# Tuning a minibinder against a fungal ribonuclease H

Target, ribonuclease H from Austropuccinia psidii MF-1: MQHTIPPWADPLPAPRNLSTPKEEAEKIIKTQLQEELNNNSLIMFTDGSLMEGSKAGATVYAPHTHLTLKIHLGQGKTITNYETELTALWFAATTAQAKLNPTQTEWSGLAIFSDSQAALKAICRPTAKSKAQHLCLKIYKTLTALRERRTLTLYWCPGHSNVPENEKVDILAKQAADNHPTSIQDTLPQSLSRLYQTTKKRL

Starting binder, 84 residues: LKAKLIREVRKMYLDLSKFMRNALKNMSEKDKLQTRVAIFMAMGFSEEEAKKLAAEIAARRAANGDDDEEEEKELEAEEAAEEQ

In silico complex, binder last:
């Protein structure tokens, strides 16, 4: 089965900040966060971690909803840091789909931050080559559908750039890699019926 | 839970399972269950529903030897039969 977008399909908009110097990131991203808040966006930070002993984790952090998702990805030499970053992005897209009902929403937009340029580029235009291409296509399709009714902006945030939200998501990803049980903390209502309604209609 | 919804949940889990195959293979059944519950809660299910889905997926995966390729074949066959 082909795991790429068709040649005629539009890619997702290119991630912002790809050329942003690390020294300027704090100021630029602070402004971008304020713009997204003014747009009433759901703001999510993502990060993956691959630690010594091949311990892997992924996390999603939405600072204005108190959502914290930590996923332990196990141990062993079967997952790369790139794949942990993609997993974090997959969880962010999936969570956004659950919270941004296609027919009603509290949010006008979605902003997703990652420190992995490679993962961000791959979900914008999935290709036939990378070992997680199937996952990239799933993320692309989910975000493309969400974008039909909401703004979507993908942001690169350089690592260790004094952006508090990115520093927190980095800590959470390392905790997920060390902590065996996967966990979720979410103070926003989740709507099972919204997911059911979408699934039932398509099926 | 409805069969169509269960099938969609199985597809979503299968995508992640193929990606994390060796990590999941090395977990105890208890740890797999906890991981599945958290994954389904991230997908928007309540904790109660996530536990039911995780148990149903565990039972089905036990029946097919926890084999991603066999699960994929079963899903394809079920979709073909339902479309008729």
């Amino acid at each position: 089965m082909q795991h790429t977008i068709p040649p005629w399909a539009d890619p997702l908009p290119a991630p912002r900040n790809l050329s942003t110097p690390k020294e300027e990131a704090e100021k630029i991203i602070k402004t971008q966060l304020q713009e997204e808040l003014n747009n009433n966006s759901l703001i999510m930070f993502t990060d993956g971690s691959l630690m010594e002993g091949s311990k892997a984790g992924a996390t999603v952090y939405a600072p204005h909803t108190h959502l914290t998702l930590k996923i332990h990805l196990g141990q062993g030499k079967t997952i790369t840091n790139y794949e942990t970053e993609l997993t974090a992005l997959w969880f962010a897209a999936t969570t956004a789909q659950a919270k941004l009902n296609p027919t009603q929403t509290e949010w006008s937009g979605l902003a997703i931050f990652s420190d992995s340029q490679a993962a961000l580029k791959a979900i914008c235009r999935p290709t036939a080559k990378s070992k997680a291409q199937h996952l990239c296509l799933k993320i692309y399709k989910t975000l493309t559908a969400l974008r039909e009714r909401r703004t979507l902006t993908l942001y690169w945030c350089p690592g260790h750039s004094n952006v508090p939200e990115n520093e927190k998501v980095d800590i959470l990803a390392k905790q997920a890699a060390d902590n065996h049980p996967t966990s979720i903390q979410d103070t926003l209502p989740q709507s099972l019926s919204r997911l059911y309604q979408t699934t039932k209609k398509r099926l | 839970l409805k069969a169509k919804l269960i099938r969609e949940v199985r597809k979503m889990y299968l995508d992640l399972s193929k990606f994390m195959r060796n990590a999941l293979k090395n977990m105890s059944e208890k740890d797999k269950l906890q991981t599945r519950v958290a994954i389904f809660m991230a997908m928007g299910f309540s904790e109660e529903e996530a536990k039911k889905l995780a148990a149903e997926i565990a039972a089905r995966r036990a029946a097919n030897g926890d084999d991603d390729e066999e699960e994929e074949k079963e899903l394809e066959a079920e979709e073909a039969a339902e479309e008729q």

The target site combines helical residues (Glu83, Trp90, Phe91, Thr94, Leu135, Lys138), strands (around Leu69, Leu73 and Ile184) and loops (around Thr78 and Thr182). Structures and outcomes alike are computed by a model, not measured.

Each trial alters the reference, the best design so far. Substituted residues belong to the binder, and the partners they touch to the target.

## 1. Ala42Met

Ala42, in helix 3, rests against the target's Leu69 and Phe91. What does a longer side chain do here?

Result: Computed binding goes up sharply, making this the reference. Met42 keeps both partners and reaches Thr94, probably filling space that alanine leaves empty. The pose shifts, bringing binder Met12 against Phe91 and binder Asp15 against Trp90.

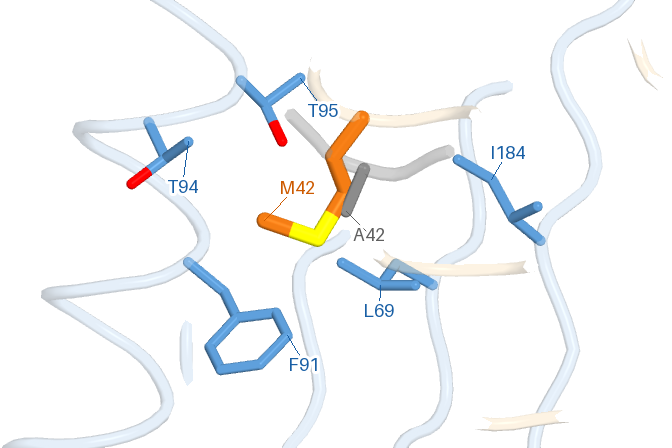
Ala42Met near Leu69, Phe91 and Thr94, with the old side chain gray, the new one orange and target residues blue. In every panel, a dashed line is a polar contact in that particular model; the text follows the consensus of the predictions, so the two can differ.

## 2. Phe19Met/Asp31Ile

Phe19, in helix 1, lies against Glu83, Leu86, Ala132 and Leu135, while Asp31, in helix 3, grazes His72, Asn179 and Pro181. How do two aliphatic replacements fare?

Result: The pair is predicted to be strongly deleterious, with no reliable placement on the target. Either substitution could be responsible.

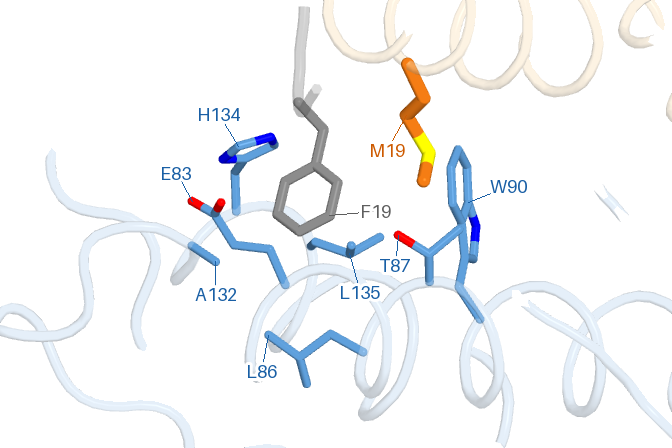
Phe19Met overlaid on the reference pose, near Glu83, Leu86 and Leu135.

## 3. Leu16Ile/Ile39Tyr

Leu16, in helix 1, touches Trp90 and Phe91, and Ile39, in helix 3, also meets Phe91. What follows from reshaping both?

Result: Computed binding falls steeply, and the model cannot settle on a pose. Isoleucine's earlier branch or tyrosine's bulk may fit poorly around Phe91.

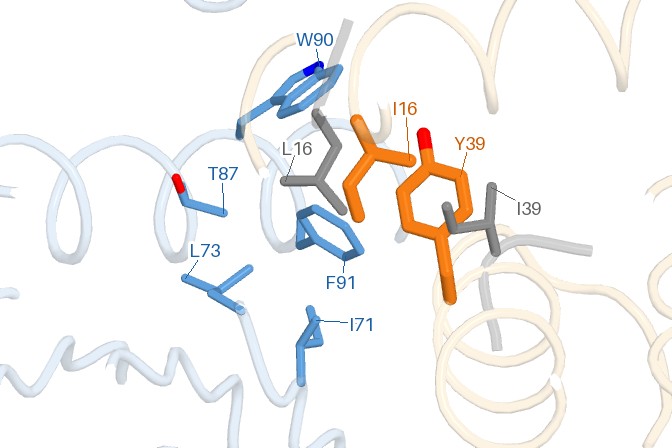
Leu16Ile/Ile39Tyr overlaid on the reference pose, near Trp90 and Phe91.

## 4. Met12Arg/Gln34Leu

Met12, in helix 1, covers Trp90, Phe91 and Thr94, while Gln34, in helix 3, brushes Thr182. What if one gains a charge and the other turns nonpolar?

Result: This is predicted to be highly deleterious, leaving no dependable pose. A charge on that largely hydrophobic patch could be costly, but Leu34 may also contribute.

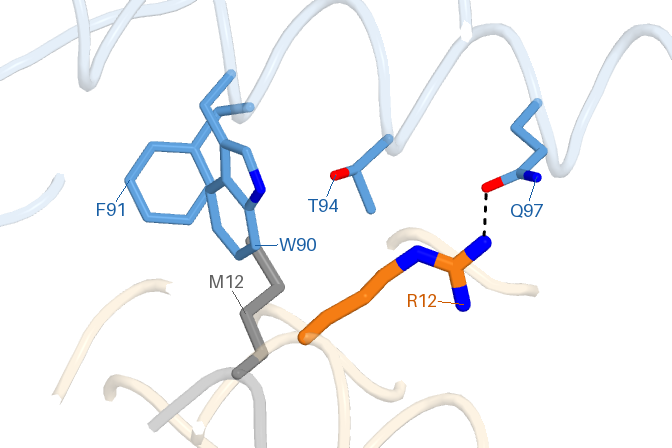
Met12Arg beside Trp90, Phe91 and Thr94.

## 5. Ala23Ser/Ala38Thr

Ala23, in helix 2, contacts Gly74, Gln75 and Ile79. Ala38, in helix 3, only skims Leu69, Thr182 and Ile184. What do two hydroxyl-bearing residues change?

Result: The pair is predicted to be beneficial and becomes the reference. Ser23 hydrogen-bonds to the Leu73 backbone, and Thr38 nestles against Ile71, Thr182 and Ile184. Binder Gln34 also gains a hydrogen bond to the Thr182 backbone. Both substitutions plausibly tighten the fit, though their shares are unknown.

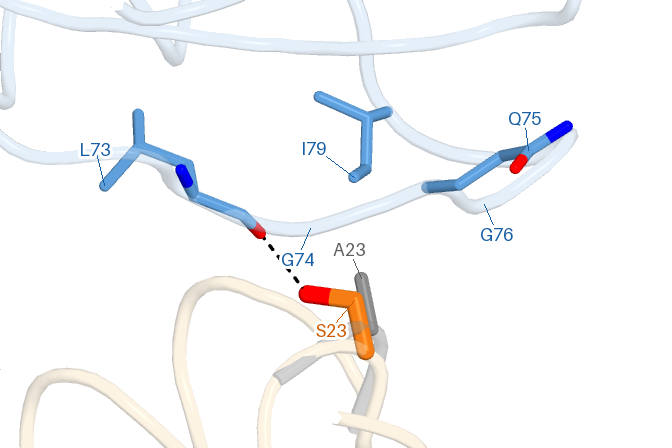
Ala23Ser beside Leu73, Gly74 and Gln75.

## 6. Asp15Asn

Asp15, in helix 1, touches Trp90 and forms a salt bridge with Lys138. How does an uncharged residue of similar shape compare?

Result: Computed binding goes down sharply. Asn15 still touches both partners, but the salt bridge is gone, which suggests that the charge matters more than the shape.

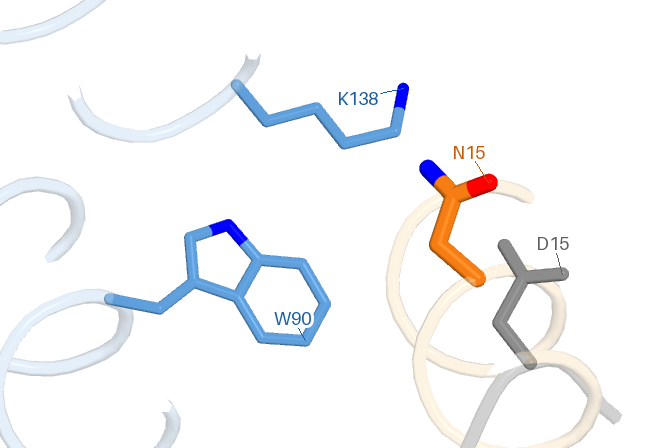
Asp15Asn beside Trp90 and Lys138.

## 7. Ser23Met/Gln34Leu

Ser23 and Gln34 hydrogen-bond to the backbones of Leu73 and Thr182, respectively. What happens with hydrophobic side chains at both positions?

Result: The prediction is strongly deleterious, with no trustworthy pose. Neither new side chain can make those hydrogen bonds, a possible cause.

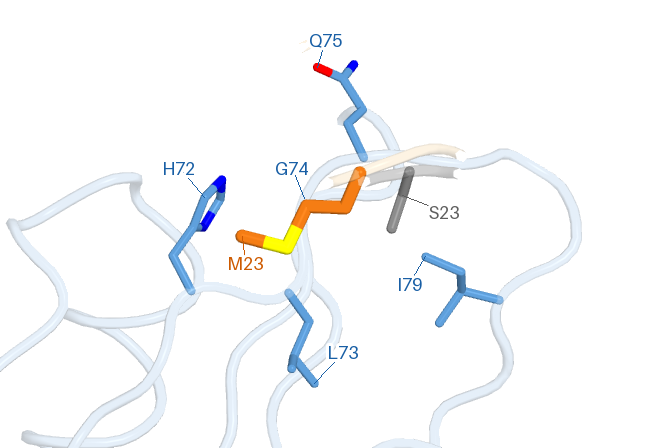
Ser23Met overlaid on the reference pose, near Leu73, Gly74 and Gln75.

## 8. Phe19Arg/Arg21Glu

Phe19 now contacts Trp90, His134, Leu135 and Lys138. Arg21, in a loop, hydrogen-bonds to the Thr78 backbone and forms a salt bridge with Glu83. How does the site respond to rearranged charges?

Result: Computed binding drops steeply, and no clear pose emerges. Repulsion is plausible twice over, between Arg19 and Lys138 and between Glu21 and Glu83.

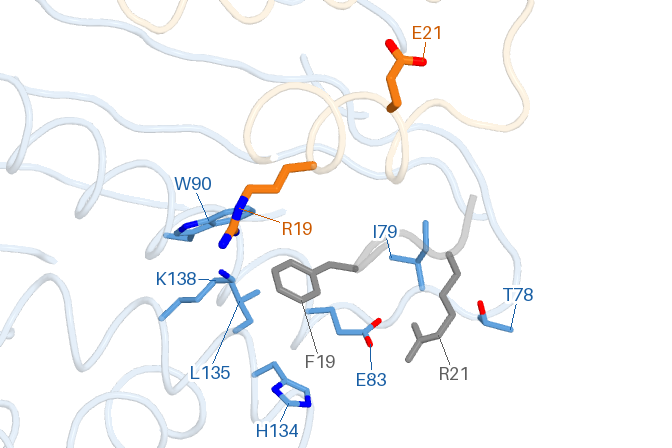
Phe19Arg/Arg21Glu overlaid on the reference pose, near Glu83, Leu135 and Lys138.

## 9. Phe19His/Met41Arg

Phe19 lies between target residues including Trp90 and Leu135, and Met41, in helix 3, leans on Ile184. What do more polar residues bring?

Result: They are predicted to be very deleterious. His19 hydrogen-bonds to Thr87 and keeps Leu135, and Arg41 still meets Ile184. However, His19 lacks the Trp90 contact, and binder Met12 leaves Trp90 and Phe91. Lost hydrophobic packing probably outweighs the new polar contacts.

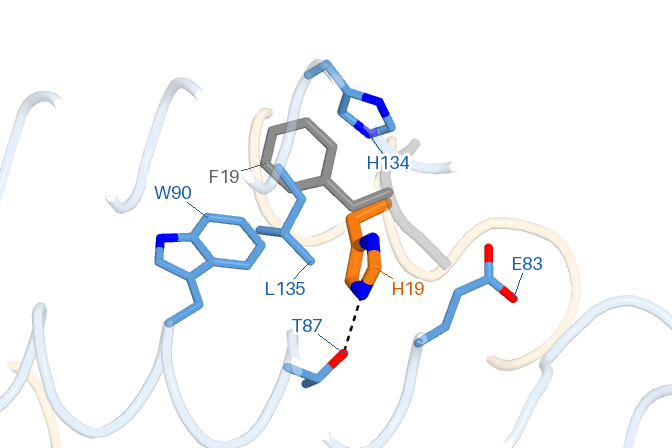
Phe19His near Thr87, Trp90 and Leu135, with the old binder overlaid on the new pose.

## 10. Gln34Leu

Gln34 touches Thr182 and hydrogen-bonds to its backbone. What does leucine do here on its own?

Result: Computed binding goes far down, with no convincing pose. This substitution alone could account for trial 7, and perhaps contributes to trial 4. The position seems to need its polar amide, although the hydrogen bond is absent from trial 4's reference and may not be the whole explanation.

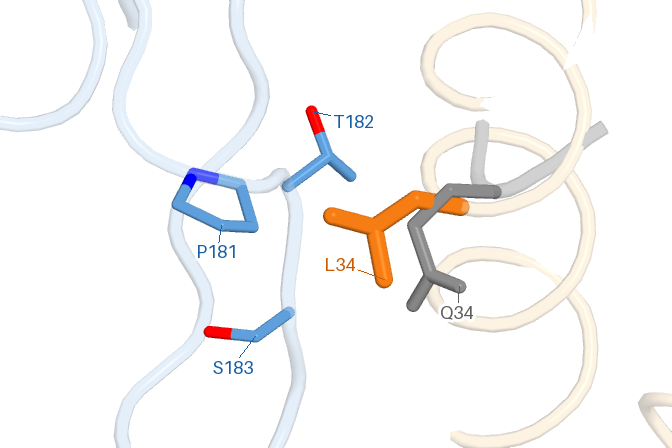
Gln34Leu overlaid on the reference pose, near Pro181, Thr182 and Ser183.

## 11. Phe19Ile/Met41Leu

Phe19 touches Trp90, His134, Leu135 and Lys138, and Met41 touches Ile184. How do branched hydrophobic residues compare?

Result: Computed binding goes up, and this pair joins the reference. Ile19 keeps Trp90 and Leu135, and Leu41 keeps Ile184. Binder Ser23 moves its backbone hydrogen bond from Leu73 to Gln75. Compact side chains may seat better, but the contacts do not clearly explain the gain or assign it to either substitution.

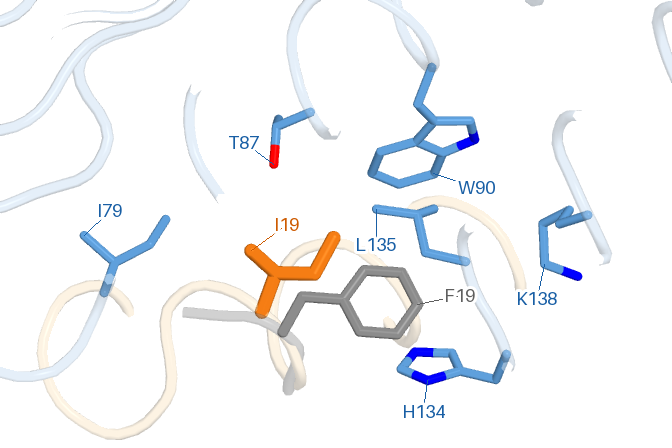
Phe19Ile beside Trp90, His134, Leu135 and Lys138.

## 12. Thr35Ser

Thr35, in helix 3, makes only glancing contact with Thr182. What comes of removing its methyl group?

Result: The change is predicted to be strongly deleterious. The pose shifts, Ser35 meets Ile71, and binder Thr38 loses Ser183. The contacts offer little explanation for so large an effect, though the methyl may help position the helix.

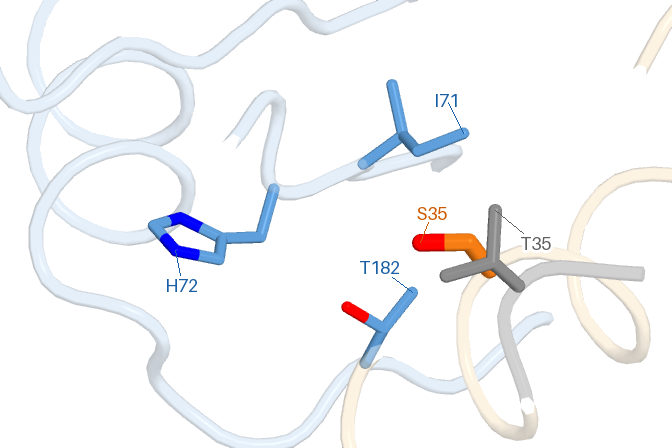
Thr35Ser near Ile71, His72 and Thr182.

## 13. Asp15Trp/Met27Ser

Asp15 touches Trp90 and pairs with Lys138, while Met27, in a loop, grazes His72, Leu73 and Gly74. What if the first grows and the second shrinks?

Result: Computed binding plunges, and the binder's placement becomes uncertain. Losing the salt bridge is a likely cause, as in trial 6, though Ser27 is not tested alone.

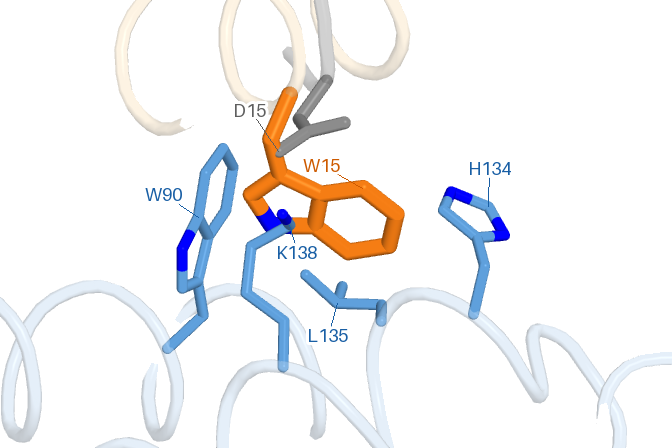
Asp15Trp overlaid on the reference pose, near Trp90 and Lys138.

## 14. Asp15Tyr/Arg21Ser

Asp15 pairs with Lys138, and Arg21 with Glu83 while also holding Thr78. How do neutral, hydroxyl-bearing residues perform instead?

Result: This variant is predicted to be severely deleterious and has no reliable pose. Neither replacement can form a salt bridge, which probably removes two anchors together.

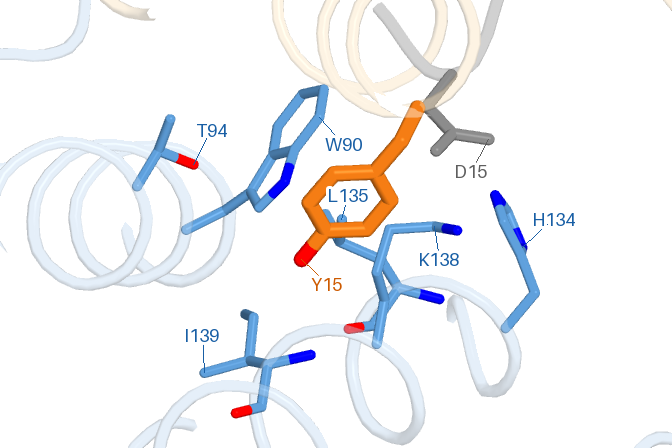
Asp15Tyr overlaid on the reference pose, near Trp90 and Lys138.

## 15. Leu16Arg/Ile19Val

Leu16 sits on Trp90 and Phe91, and Ile19 on Trp90 and Leu135. What follows from a long, charged residue beside a smaller hydrophobic one?

Result: Computed binding goes down by a wide margin, and the pose shifts. Arg16 hydrogen-bonds to Thr94 and Gln97 but leaves Phe91, while Val19 trades Trp90 for Thr87. Binder Met12 also loses Trp90, so disturbed aromatic packing is a plausible cause.

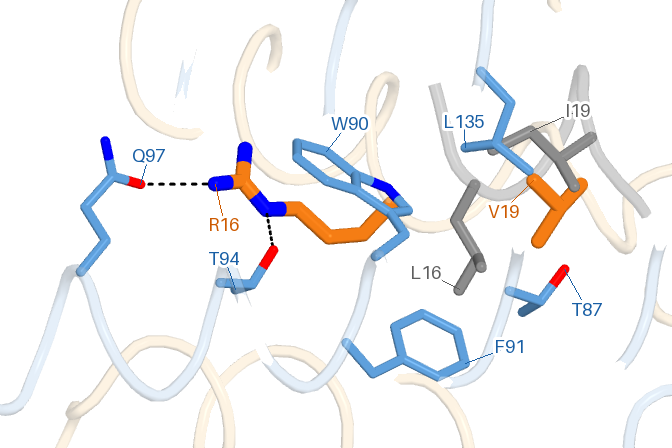
Leu16Arg/Ile19Val near Trp90, Phe91, Thr94 and Gln97, with the old binder overlaid on the new pose.

## 16. Ile19Leu

Ile19 contacts Trp90 and Leu135. What difference does moving its branch point make?

Result: The substitution is predicted to be neutral, so the reference keeps Ile19. Leu19 instead touches Ile79 and Thr87, while binder Leu16 loses Phe91 and binder Arg21 loses its salt bridge. The new packing may offset those losses.

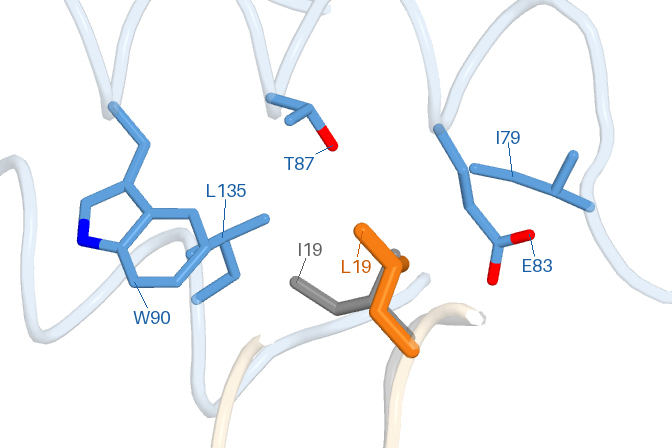
Ile19Leu among Ile79, Thr87, Trp90 and Leu135.

## 17. Met20Asn/Ser23Gln

Met20, in helix 1, rests on Leu73. Ser23 touches Gly74 and hydrogen-bonds to Thr78 and the Gln75 backbone. How do two amides fare?

Result: Computed binding goes down. Asn20 hydrogen-bonds to the Leu73 backbone and touches Ile79, but Gln23 meets Gln75 and Gly76 without serine's hydrogen bonds. Binder Arg21 also loses its bond to Thr78, suggesting a looser hold on this target loop.

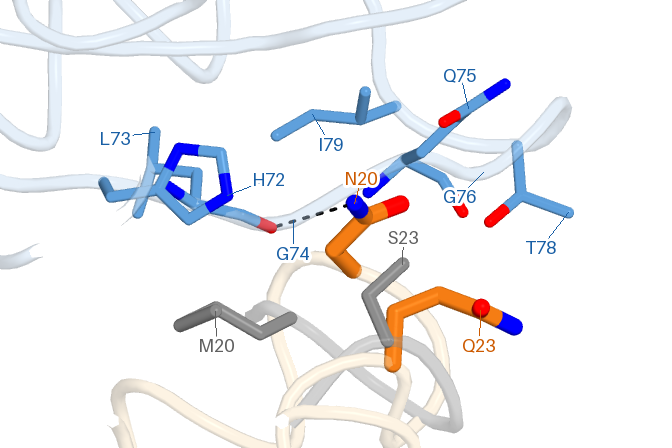
Met20Asn/Ser23Gln beside Leu73, Gln75 and Thr78.

## 18. Leu16Ile/Arg21His

Leu16 contacts Trp90 and Phe91, and Arg21 engages Thr78 and Glu83. What happens with an isomer at one position and a shorter side chain at the other?

Result: The pair is predicted to be strongly deleterious. In a shifted pose, Ile16 keeps only Phe91 and His21 finds no lasting partner. Histidine probably lacks the reach and charge, but Ile16, also present in trial 3, may share responsibility.

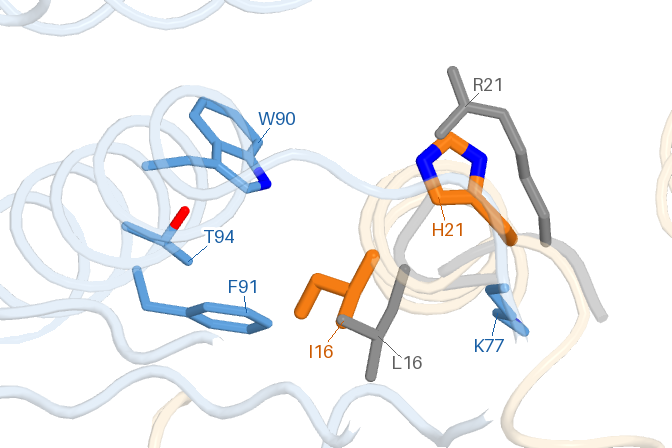
Leu16Ile/Arg21His near Lys77, Trp90 and Phe91, with the old binder overlaid on the new pose.

## The resulting design

The best design comes from trial 11 and carries Phe19Ile/Ala23Ser/Ala38Thr/Met41Leu/Ala42Met. Its predicted binding is far better than the starting binder's, and its interface is modelled with confidence.

Final binder: LKAKLIREVRKMYLDLSKIMRNSLKNMSEKDKLQTRVTIFLMMGFSEEEAKKLAAEIAARRAANGDDDEEEEKELEAEEAAEEQ

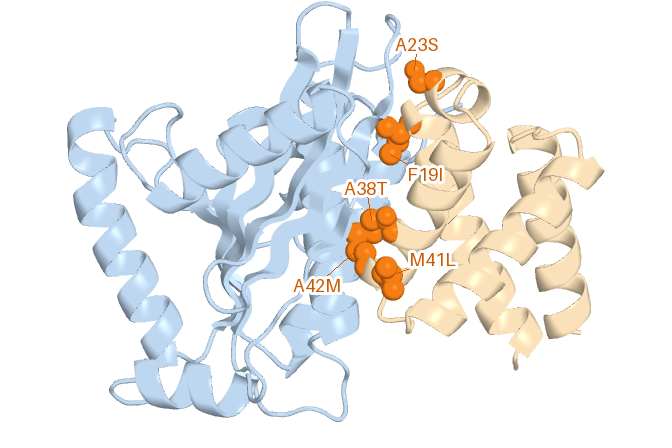
The final complex, with the target pale blue, the binder pale orange and substituted side chains as orange spheres.

## What this target wants

The predictions favor hydrophobic cover for the target's Trp90 and Phe91, supplied by binder Met12, Leu16 and Met42. Binder position 19 accepts isoleucine or leucine about equally. Nearby, binder Met20 meets Leu73, and binder Thr38 and Leu41 meet Ile184.

Around this core, the predictions favor specific polar partners: binder Asp15 for Lys138, Arg21 for Glu83 and Thr78, a small Ser23 for the Gln75 loop, and Gln34 for the Thr182 backbone.

The clearest changes to avoid, each tested alone, are neutralizing Asp15, making Gln34 hydrophobic and trimming Thr35 to serine. Paired substitutions also argue, less directly, against replacing Arg21 or putting charged residues into the hydrophobic core, even where they form new hydrogen bonds.